A minibinder against a fungal enoyl reductase domain

The starting design is a helical minibinder of 89 residues, set against an enoyl reductase (ER) domain-containing protein from saccharomyceta. All structures and binding outcomes here are model predictions, and none comes from an experiment.

Target: MSSSSTTQTALIVSSIGGRITSTPSWPIPRPGPKQVQIRVTVAGLNPHDQKSRDAGLLIKDSLPAIIGNDITGVVTAIGEQVTRFSVGDRVVSQSQLAYEQKALQQFAVLEEDFAARIPHPFSDHDAATLPTNALAALISLFDPTSGLDIPAPWSSSSSRSSFDYAATTLLIMGGGSNCGRFGVQFAKMAGIGRIVVVGGEEEELKKWGATVVLDRHGGDAAVLHRIRQVVGDDLVYVFDAINPPEGQHVGISALSSSQRGKLARLRSSVGTVDETKIVGEKKAGYELKNVLGISQLKPDIVGPFWERLEGYLLDGSVVPLKYQVIDGLDAEKVNELLDRYRDGKKVVQTHFRVSE

Starting design: MEELIEEIVESGPSSEEELKELIRKYLAKAPINEENREIAVDILADFIMAIIREKKSGSSSGNPEKFRKFAKNFISYLIDKYLEKEEFK

Structure prediction before any mutation:
């Protein structure tokens, strides 16, 4: 270390509901035994980061806080037990719960077990489209407890052979969303025979493996009608990637009336599914699965994904999303992005170039 | 809330269903509606499993106290949103 500095620039939430500000005096974290330190190159933000700033999600009693969970960087130091990475490697990760691992700072630490090398020819920005969005989708589809419990592609051969993927239908609500796009890709990777998607660009989604892409317009009854024409009364797996609780009755209505189905949802914040809007008696009931897409909470399902991600990128099994770039670790631009999420405006996947 | 989480961890539930039933029992009197209680049950189960794993492994990166803190912050968030929604009825 030629520099004597032990502090860095970070963007912090100092009060719930307040604007994010810059501090030049945040400690530079040192890597633990199974961690790497990185010089952060890309920070990506997601809708939940707005809820952290404005409503205190996950940070309420622990201020000042750093946020931002899509992170890439160049390894600058490694812990003594690290075997997967070397100084100079370009890596991508989902930031974990500790603030030392968050994206909106110049230097962070990452867990070796929840990171992947970024292979040529992919950019750090390509890779940064993956962590939060891909993990939310894969946990929703494959996690035994908080998801749909479809066996993952990396599960044991006995688990996979006992499940009839080709005979399975999956409905994805919100194919135009980032999480829904990865839902299609993971469903294809698993070999699910019928992948029915509401919303999104038909050509793109079919290229990634969607079987049927349905129009999201015309109101709830029209959408449900289109779904029922394709799936009949046999649907037991729904992934709702986009709807707040007030809109989830459509996917629930699409579930079988006679078989117990499951709907995995990403938006389970305060709000209530209006059971009076559910069409059709669900004689066997149904389950709502509440997904929190955080790697540390689901290591058994996400660890194997992180181990394989470099390969999935190289062989095309996982395809990065599109994005736009804002230069700099810029508090005002971060606040503007979060304001768009707060106001319900459409937000293109946006990355902050923290460093080159 | 932290005392509650520790009591559940110490009880040593043998399955996810047993864990969730314990959480439901302890949240039965929380000032939140039934649907938000079930969301809290699911999410707390995830955090409690993480705490149990951290106690067994001794991992340096995700110590149990941080998971307890984040679980508390999440539950506090749900309670605030429930109360906020009740004010607009």
């Amino acid at each position: 270390m030629s520099s004597s500095s032990t502090t860095q620039t970070a963007l912090i939430v100092s009060s719930i509901g307040g604007r994010i500000t810059s501090t030049p005096s945040w400690p530079i974290p040192r890597p633990g035994p199974k961690q790497v330190q990185i010089r952060v190159t890309v920070a990506g933000l997601n809708p939940h980061d707005q809820k952290s700033r404005d409503a205190g999600l996950l940070i309420k009693d622990s201020l000042p806080a750093i946020i931002g969970n899509d992170i890439t960087g160049v390894v600058t130091a490694i812990g003594e037990q690290v075997t997967r990475f070397s100084v100079g490697d370009r890596v991508v990760s989902q930031s974990q719960l500790a603030y030392e691992q968050k994206a909106l700072q110049q230097f962070a630490v990452l867990e070796e077990d929840f990171a992947a090398r970024i292979p040529h020819p992919f950019s750090d920005h390509d890779a940064a489209t993956l962590p939060t969005n891909a993990l939310a989708a894969l946990i929703s589809l494959f996690d035994p407890t908080s998801g749909l419990d479809i066996p993952a592609p990396w599960s044991s051969s006995s688990s996979r052979s006992s499940f009839d993927y080709a005979a399975t239908t999956l409905l994805i609500m919100g194919g135009g969303s980032n999480c829904g796009r990865f839902g299609v890709q993971f469903a294809k990777m698993a070999g699910i025979g019928r992948i029915v998607v509401v919303g999104g660009e038909e050509e793109e989604l079919k290229k990634w493996g969607a079987t049927v892409v349905l129009d999201r317009h015309g109101g709830d009854a029209a959408v449900l009608h289109r779904i029922r024409q394709v799936v009949g009364d046999d649907l037991v797996y729904v992934f709702d990637a986009i709807n707040p609780p007030e809109g989830q009755h459509v996917g629930i209505s699409a579930l079988s009336s006679s078989q117990r189905g499951k709907l995995a949802r990403l938006r389970s914040s305060v709000g209530t599914v209006d059971e009076t809007k559910i069409v059709g008696e669900k004689k066997a009931g149904y389950e709502l699965k509440n997904v929190l897409g955080i790697s540390q909470l689901k290591p058994d399902i996400v660890g194997p994904f992180w181990e394989r991600l470099e390969g999935y990128l190289l062989d095309g099994s996982v395809v990065p999303l599109k994005y736009q770039v804002i230069d700099g670790l810029d508090a005002e631009k971060v606040n503007e992005l979060l304001d768009r999420y707060r106001d319900g405006k459409k937000v293109v996947q946006t990355h902050f170039r923290v460093s080159e | 809330m932290e005392e509650l989480i520790e009591e559940i961890v110490e009880s040593g539930p043998s399955s996810e269903e047993e864990l969730k039933e314990l959480i439901r029992k302890y949240l039965a009197k929380a000032p939140i509606n039934e649907e938000n209680r079930e969301i809290a049950v699911d999410i707390l189960a995830d955090f409690i499993m993480a705490i149990i794993r951290e106690k067994k492994s001794g991992s340096s990166s995700g110590n149990p106290e941080k998971f307890r803190k984040f679980a508390k912050n999440f539950i506090s968030y749900l309670i605030d949103k429930y109360l906020e929604k009740e004010e607009f009825k």

The binder sits mainly on its third and fourth helices. Helix 3 runs from target Arg265 past Asn290 and Leu292 to Leu297 and Pro299, while helix 4 covers target Leu57, Leu58 and Leu97. Each design alters binder residues in the parent sequence, meaning the best so far, and is compared with it.

The first design combines p.Asp46Asn and p.Phe47Val in helix 3. Asp46 forms a salt bridge with target Lys298 and lies against Leu297, and Phe47 rests on target Leu292 and Leu297. Computed binding goes down. Asn46 hydrogen bonds to Lys298, but Val47 has no lasting contact, probably being too short to reach the leucines.

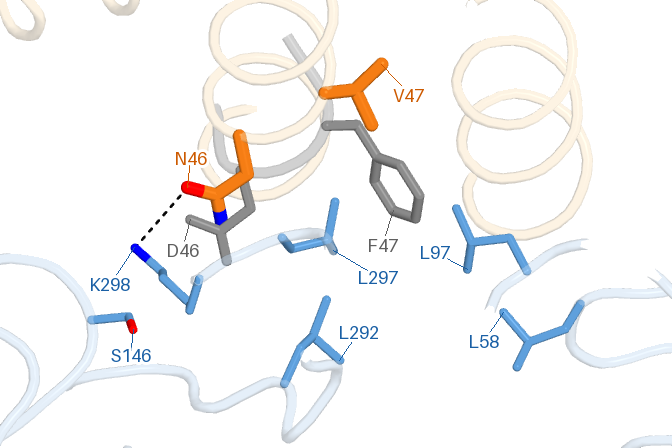
The p.Asp46Asn and p.Phe47Val changes near target Leu292, Leu297 and Lys298, with old side chains gray, new ones orange and target residues blue. Each close-up shows one of several predicted models, with close polar atoms joined by dashes; the text counts only contacts that most of the models share.

Next, p.Gly62Gln alters a loop residue with no regular target contact, and p.Phe74Gln replaces a helix 4 ring lying on target Leu57 and Leu58. The predicted loss is large, and the model cannot place the binder reliably. A polar amide likely suits those leucines poorly, though the loop change may contribute.

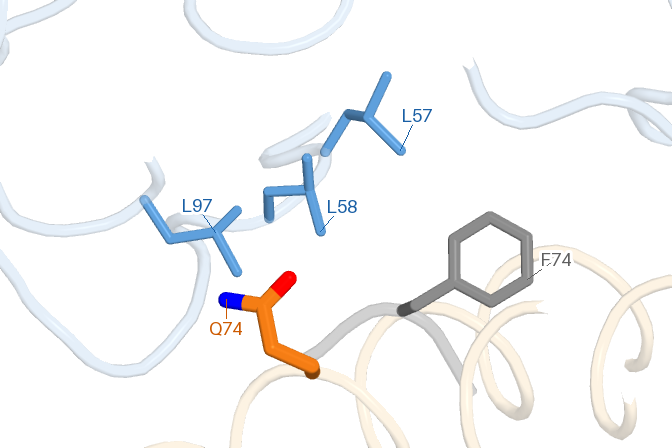
The p.Phe74Gln change overlaid on the parent pose, by target Leu57, Leu58 and Leu97.

With p.Ala50Arg and p.Gly62His, the same loop position varies alongside a helix 3 alanine that grazes target Gln296 and Leu297. This design is predicted to bind far more weakly, and its position is uncertain. Arginine may be too bulky here, although losing the flexible glycine could also explain it.

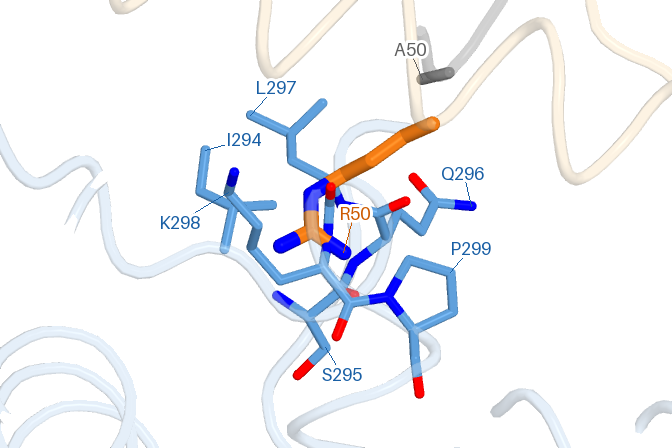
The p.Ala50Arg change overlaid on the parent pose, by target Gln296, Leu297 and Lys298.

The pair p.Arg53Gln and p.Tyr82Met follows. Arg53, in helix 3, hydrogen bonds to the backbone of target Gln296 and Leu297 and leans on Pro299, while Tyr82, in helix 4, brushes target Val270. Computed binding drops sharply, leaving no dependable pose. Glutamine may lack the reach to supply those backbone bonds.

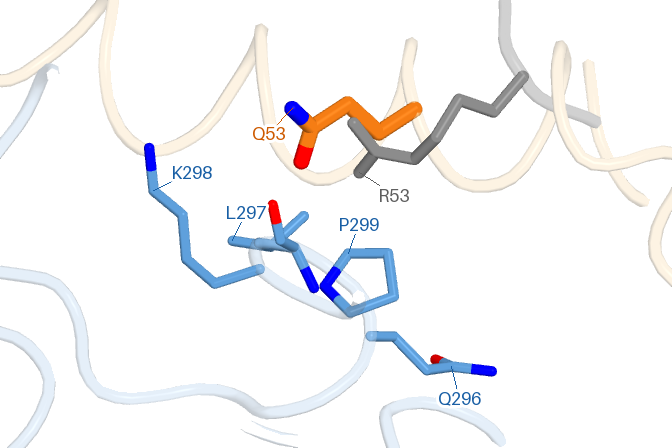
The p.Arg53Gln change overlaid on the parent pose, by target Gln296, Leu297 and Pro299.

In p.Asp42Pro with p.Phe67Asn, the outgoing helix 3 aspartate hydrogen bonds to target Asn290, and the helix 4 ring touches target Leu97, Gln296 and Leu297. The predicted effect is strongly negative. The binder shifts, and neither new residue holds a contact. Proline probably distorts the helix, while asparagine offers the leucines little nonpolar surface.

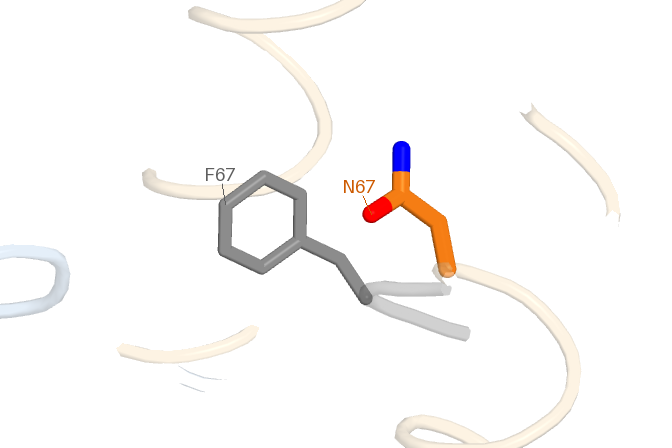
The p.Phe67Asn change with the old binder overlaid on the new pose, where no target residue is near enough to draw.

Another design carries p.Glu35Lys and p.Phe74Ile. Glu35, early in helix 3, pairs with target Arg265, touches Thr272 and bonds to the Val273 backbone. Phe74 covers target Leu57 and Leu58. A large predicted loss follows, with no trustworthy placement. Lysine may be repelled by Arg265, and isoleucine may not fill the ring's space.

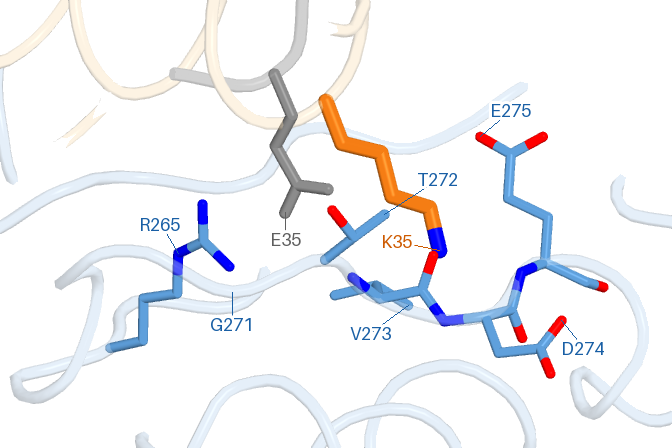
The p.Glu35Lys change overlaid on the parent pose, by target Arg265, Thr272 and Val273.

The changes p.Asp46Ile and p.Phe67Met replace the salt bridge partner of target Lys298 and the ring on target Leu97, Gln296 and Leu297. Computed binding goes up, and this becomes the parent sequence. Ile46 packs against target Leu292, Leu297 and Lys298, while Met67 keeps the ring's partners. Binder Ala50 also settles on Leu297, and binder Lys72 pairs with target Asp61. Nonpolar packing at 46 may be worth more than the salt bridge, but neither change is tested alone.

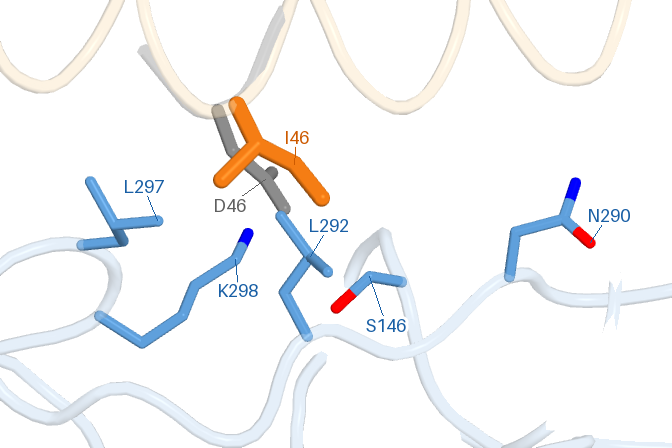
The p.Asp46Ile change among target Leu292, Leu297 and Lys298.

Then p.Phe47Asn and p.Phe70Tyr alter the helix 3 ring on target Leu292 and Leu297 and a helix 4 ring on target Leu58, Leu97 and Ala98. Predicted binding is much weaker, and the pose is unresolved. Asn47 is the likelier cause, since it trades a large hydrophobic group for a small polar one.

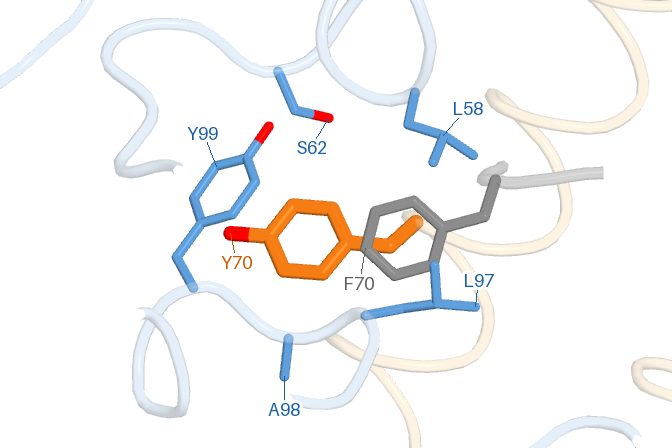
The p.Phe70Tyr change overlaid on the parent pose, by target Leu58, Leu97 and Ala98.

Both p.Phe47Thr and p.Glu54Ser fall in helix 3, where Phe47 meets target Leu292 and Leu297 and Glu54 hydrogen bonds to target Gln296. Computed binding falls steeply. Neither replacement stays in touch with the target, and binder Ile46 and Met67 lose Leu292 and Leu297 respectively. The ring seems to support the packing around it.

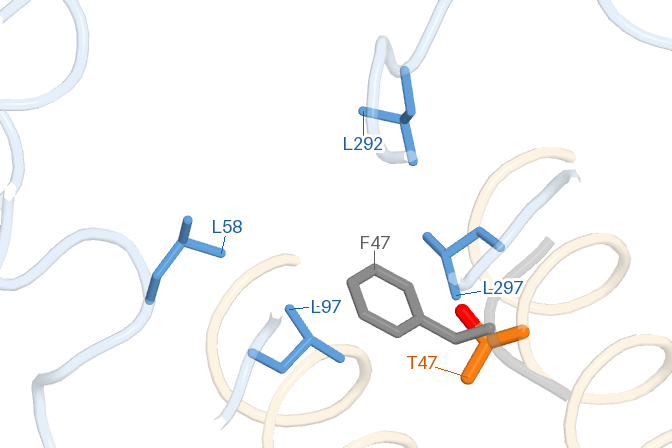
The p.Phe47Thr change near target Leu292 and Leu297.

In helix 4, p.Phe70Tyr returns with p.Lys81Glu. Phe70 touches target Leu58, Leu97 and Ala98, and Lys81 lies on target Val270. The result is a predicted gain, and both changes enter the parent sequence. Tyr70 packs on Leu97 and hydrogen bonds to its backbone, while Glu81 stays on Val270. Farther away, binder Asn33 bonds to target Thr272 and binder Glu35 pairs with target Arg265. Which change helps is unclear, but tyrosine's acceptance points to Asn47 as the earlier problem.

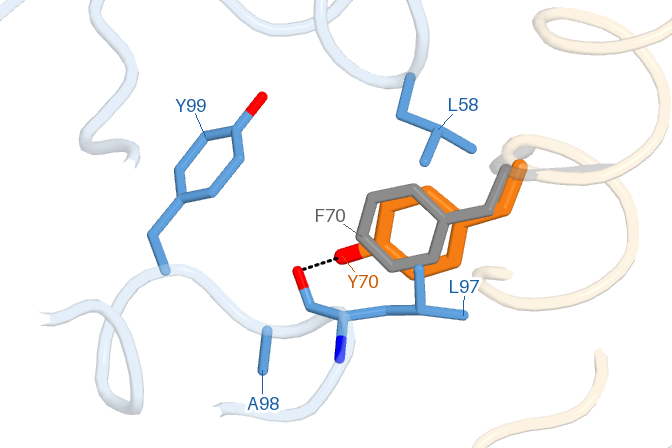
The p.Phe70Tyr change beside target Leu58, Leu97 and Ala98.

The next design has p.Ile43His and p.Arg53Tyr in helix 3. Ile43 now only skims target Ser268 and Leu292, while Arg53 bonds to the target's Leu297 backbone and touches Pro299. The predicted effect is heavily negative. His43 packs on target Asn290 and Leu292, but binder Phe47 loses Leu292, and Tyr53 keeps only Pro299. Displaced packing and the missing backbone bond could each be responsible.

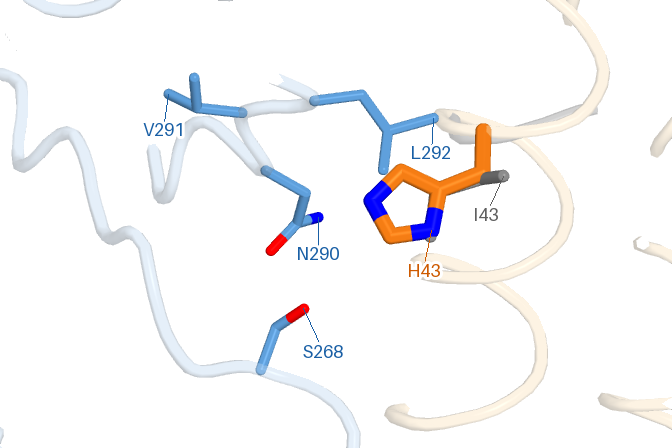
The p.Ile43His change near target Ser268, Asn290 and Leu292.

Also in helix 3, p.Asn36Tyr replaces a hydrogen bond partner of the target's Gly271 backbone, and p.Ile46Tyr replaces the side chain on target Leu297 and Lys298. Computed binding goes far down, and no convincing pose emerges. Either site may lack room for a ring.

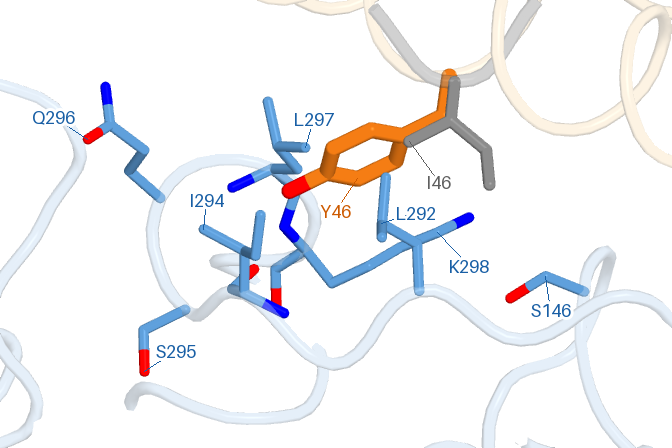
The p.Ile46Tyr change overlaid on the parent pose, by target Leu292, Leu297 and Lys298.

For p.Glu16Asp and p.Tyr77Leu, the old helix 2 glutamate touches target Thr145, and the helix 4 tyrosine spans target Lys51, Ala55 and Leu57. The design is predicted to bind more weakly. Asp16 keeps Thr145, but Leu77 misses Lys51, and binder Asn33 and Asn36 lose their bonds to the target. The ring's longer reach may matter.

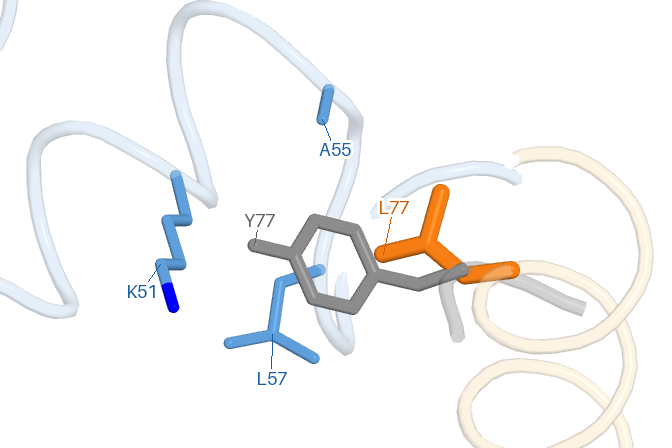
The p.Tyr77Leu change beside target Lys51, Ala55 and Leu57.

With p.Ile46Phe and p.Arg53Pro, the changes fall on the packing against target Leu297 and Lys298 and on the arginine holding the Leu297 backbone. There is a large predicted loss and no reliable placement. Proline cannot donate that hydrogen bond and probably disrupts helix 3, so the ring at 46 cannot be judged separately.

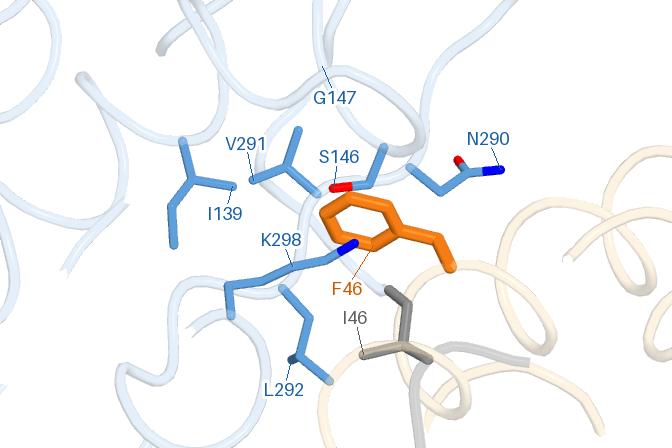
The p.Ile46Phe change overlaid on the parent pose, by target Ser146, Leu292 and Lys298.

The changes p.Ile39Val and p.Glu54Asp shorten two helix 3 residues, the first resting on target Asn290 and the second now just grazing target Gln296. Computed binding is essentially unchanged, and the parent sequence stays. Val39 touches target Ser268 and Asn290, while Asp54 has no lasting partner. Both positions appear to tolerate trimming.

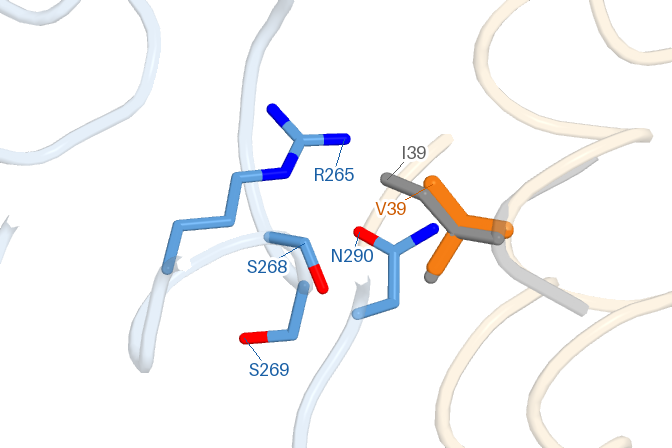
The p.Ile39Val change near target Ser268 and Asn290.

In p.Tyr70Ala with p.Glu81Lys, the old tyrosine packs on and bonds to target Leu97, and the glutamate touches target Val270. The predicted effect is about neutral, so neither change is kept. Ala70 still touches Leu97, Lys81 meets Val270, and binder Lys66 and Met67 pick up target Ala98 and Gln296. Neither the tyrosine's hydrogen bond nor the negative charge seems essential, so the contacts leave the earlier gain unexplained.

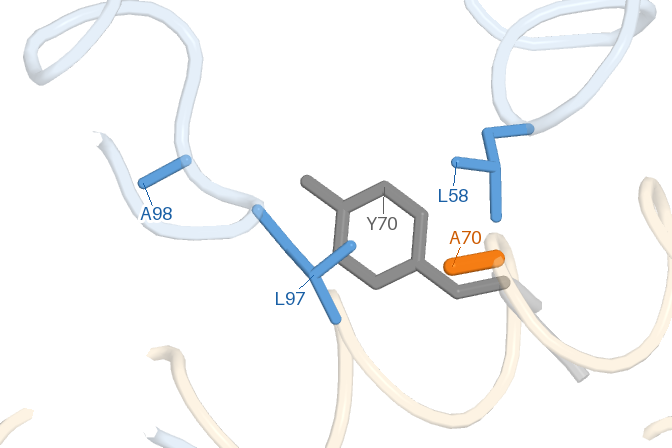
The p.Tyr70Ala change beside target Leu58, Leu97 and Ala98.

The best design overall carries p.Asp46Ile, p.Phe67Met, p.Phe70Tyr and p.Lys81Glu. It is predicted to bind far more tightly than the start, with a confidently modelled interface.

Final design: MEELIEEIVESGPSSEEELKELIRKYLAKAPINEENREIAVDILAIFIMAIIREKKSGSSSGNPEKMRKYAKNFISYLIDEYLEKEEFK

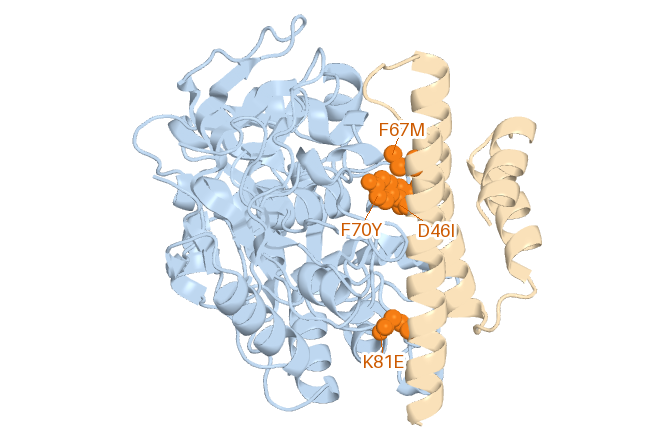
The final complex, with the target pale blue, the binder pale orange and side chains that differ from the start as orange spheres.

The predictions favor hydrophobic cover for the target's leucines: binder Phe47 on Leu292 and Leu297, Ile46 and Met67 around Leu297, and Phe74 and Tyr77 over Leu57 and its neighbors, with a small Ala50 alongside. They also favor keeping the binder's polar anchors, namely Arg53 at the target's Leu297 backbone, Glu35 at Arg265, Asp42 at Asn290 and Asn36 at the Gly271 backbone. Binder positions 39, 54, 70 and 81 allow some variation. The predictions argue against smaller or polar residues at 47 and 74, rings at 46, a positive charge at 35, proline in helix 3 and replacing Gly62, although each of these inferences rests on paired changes.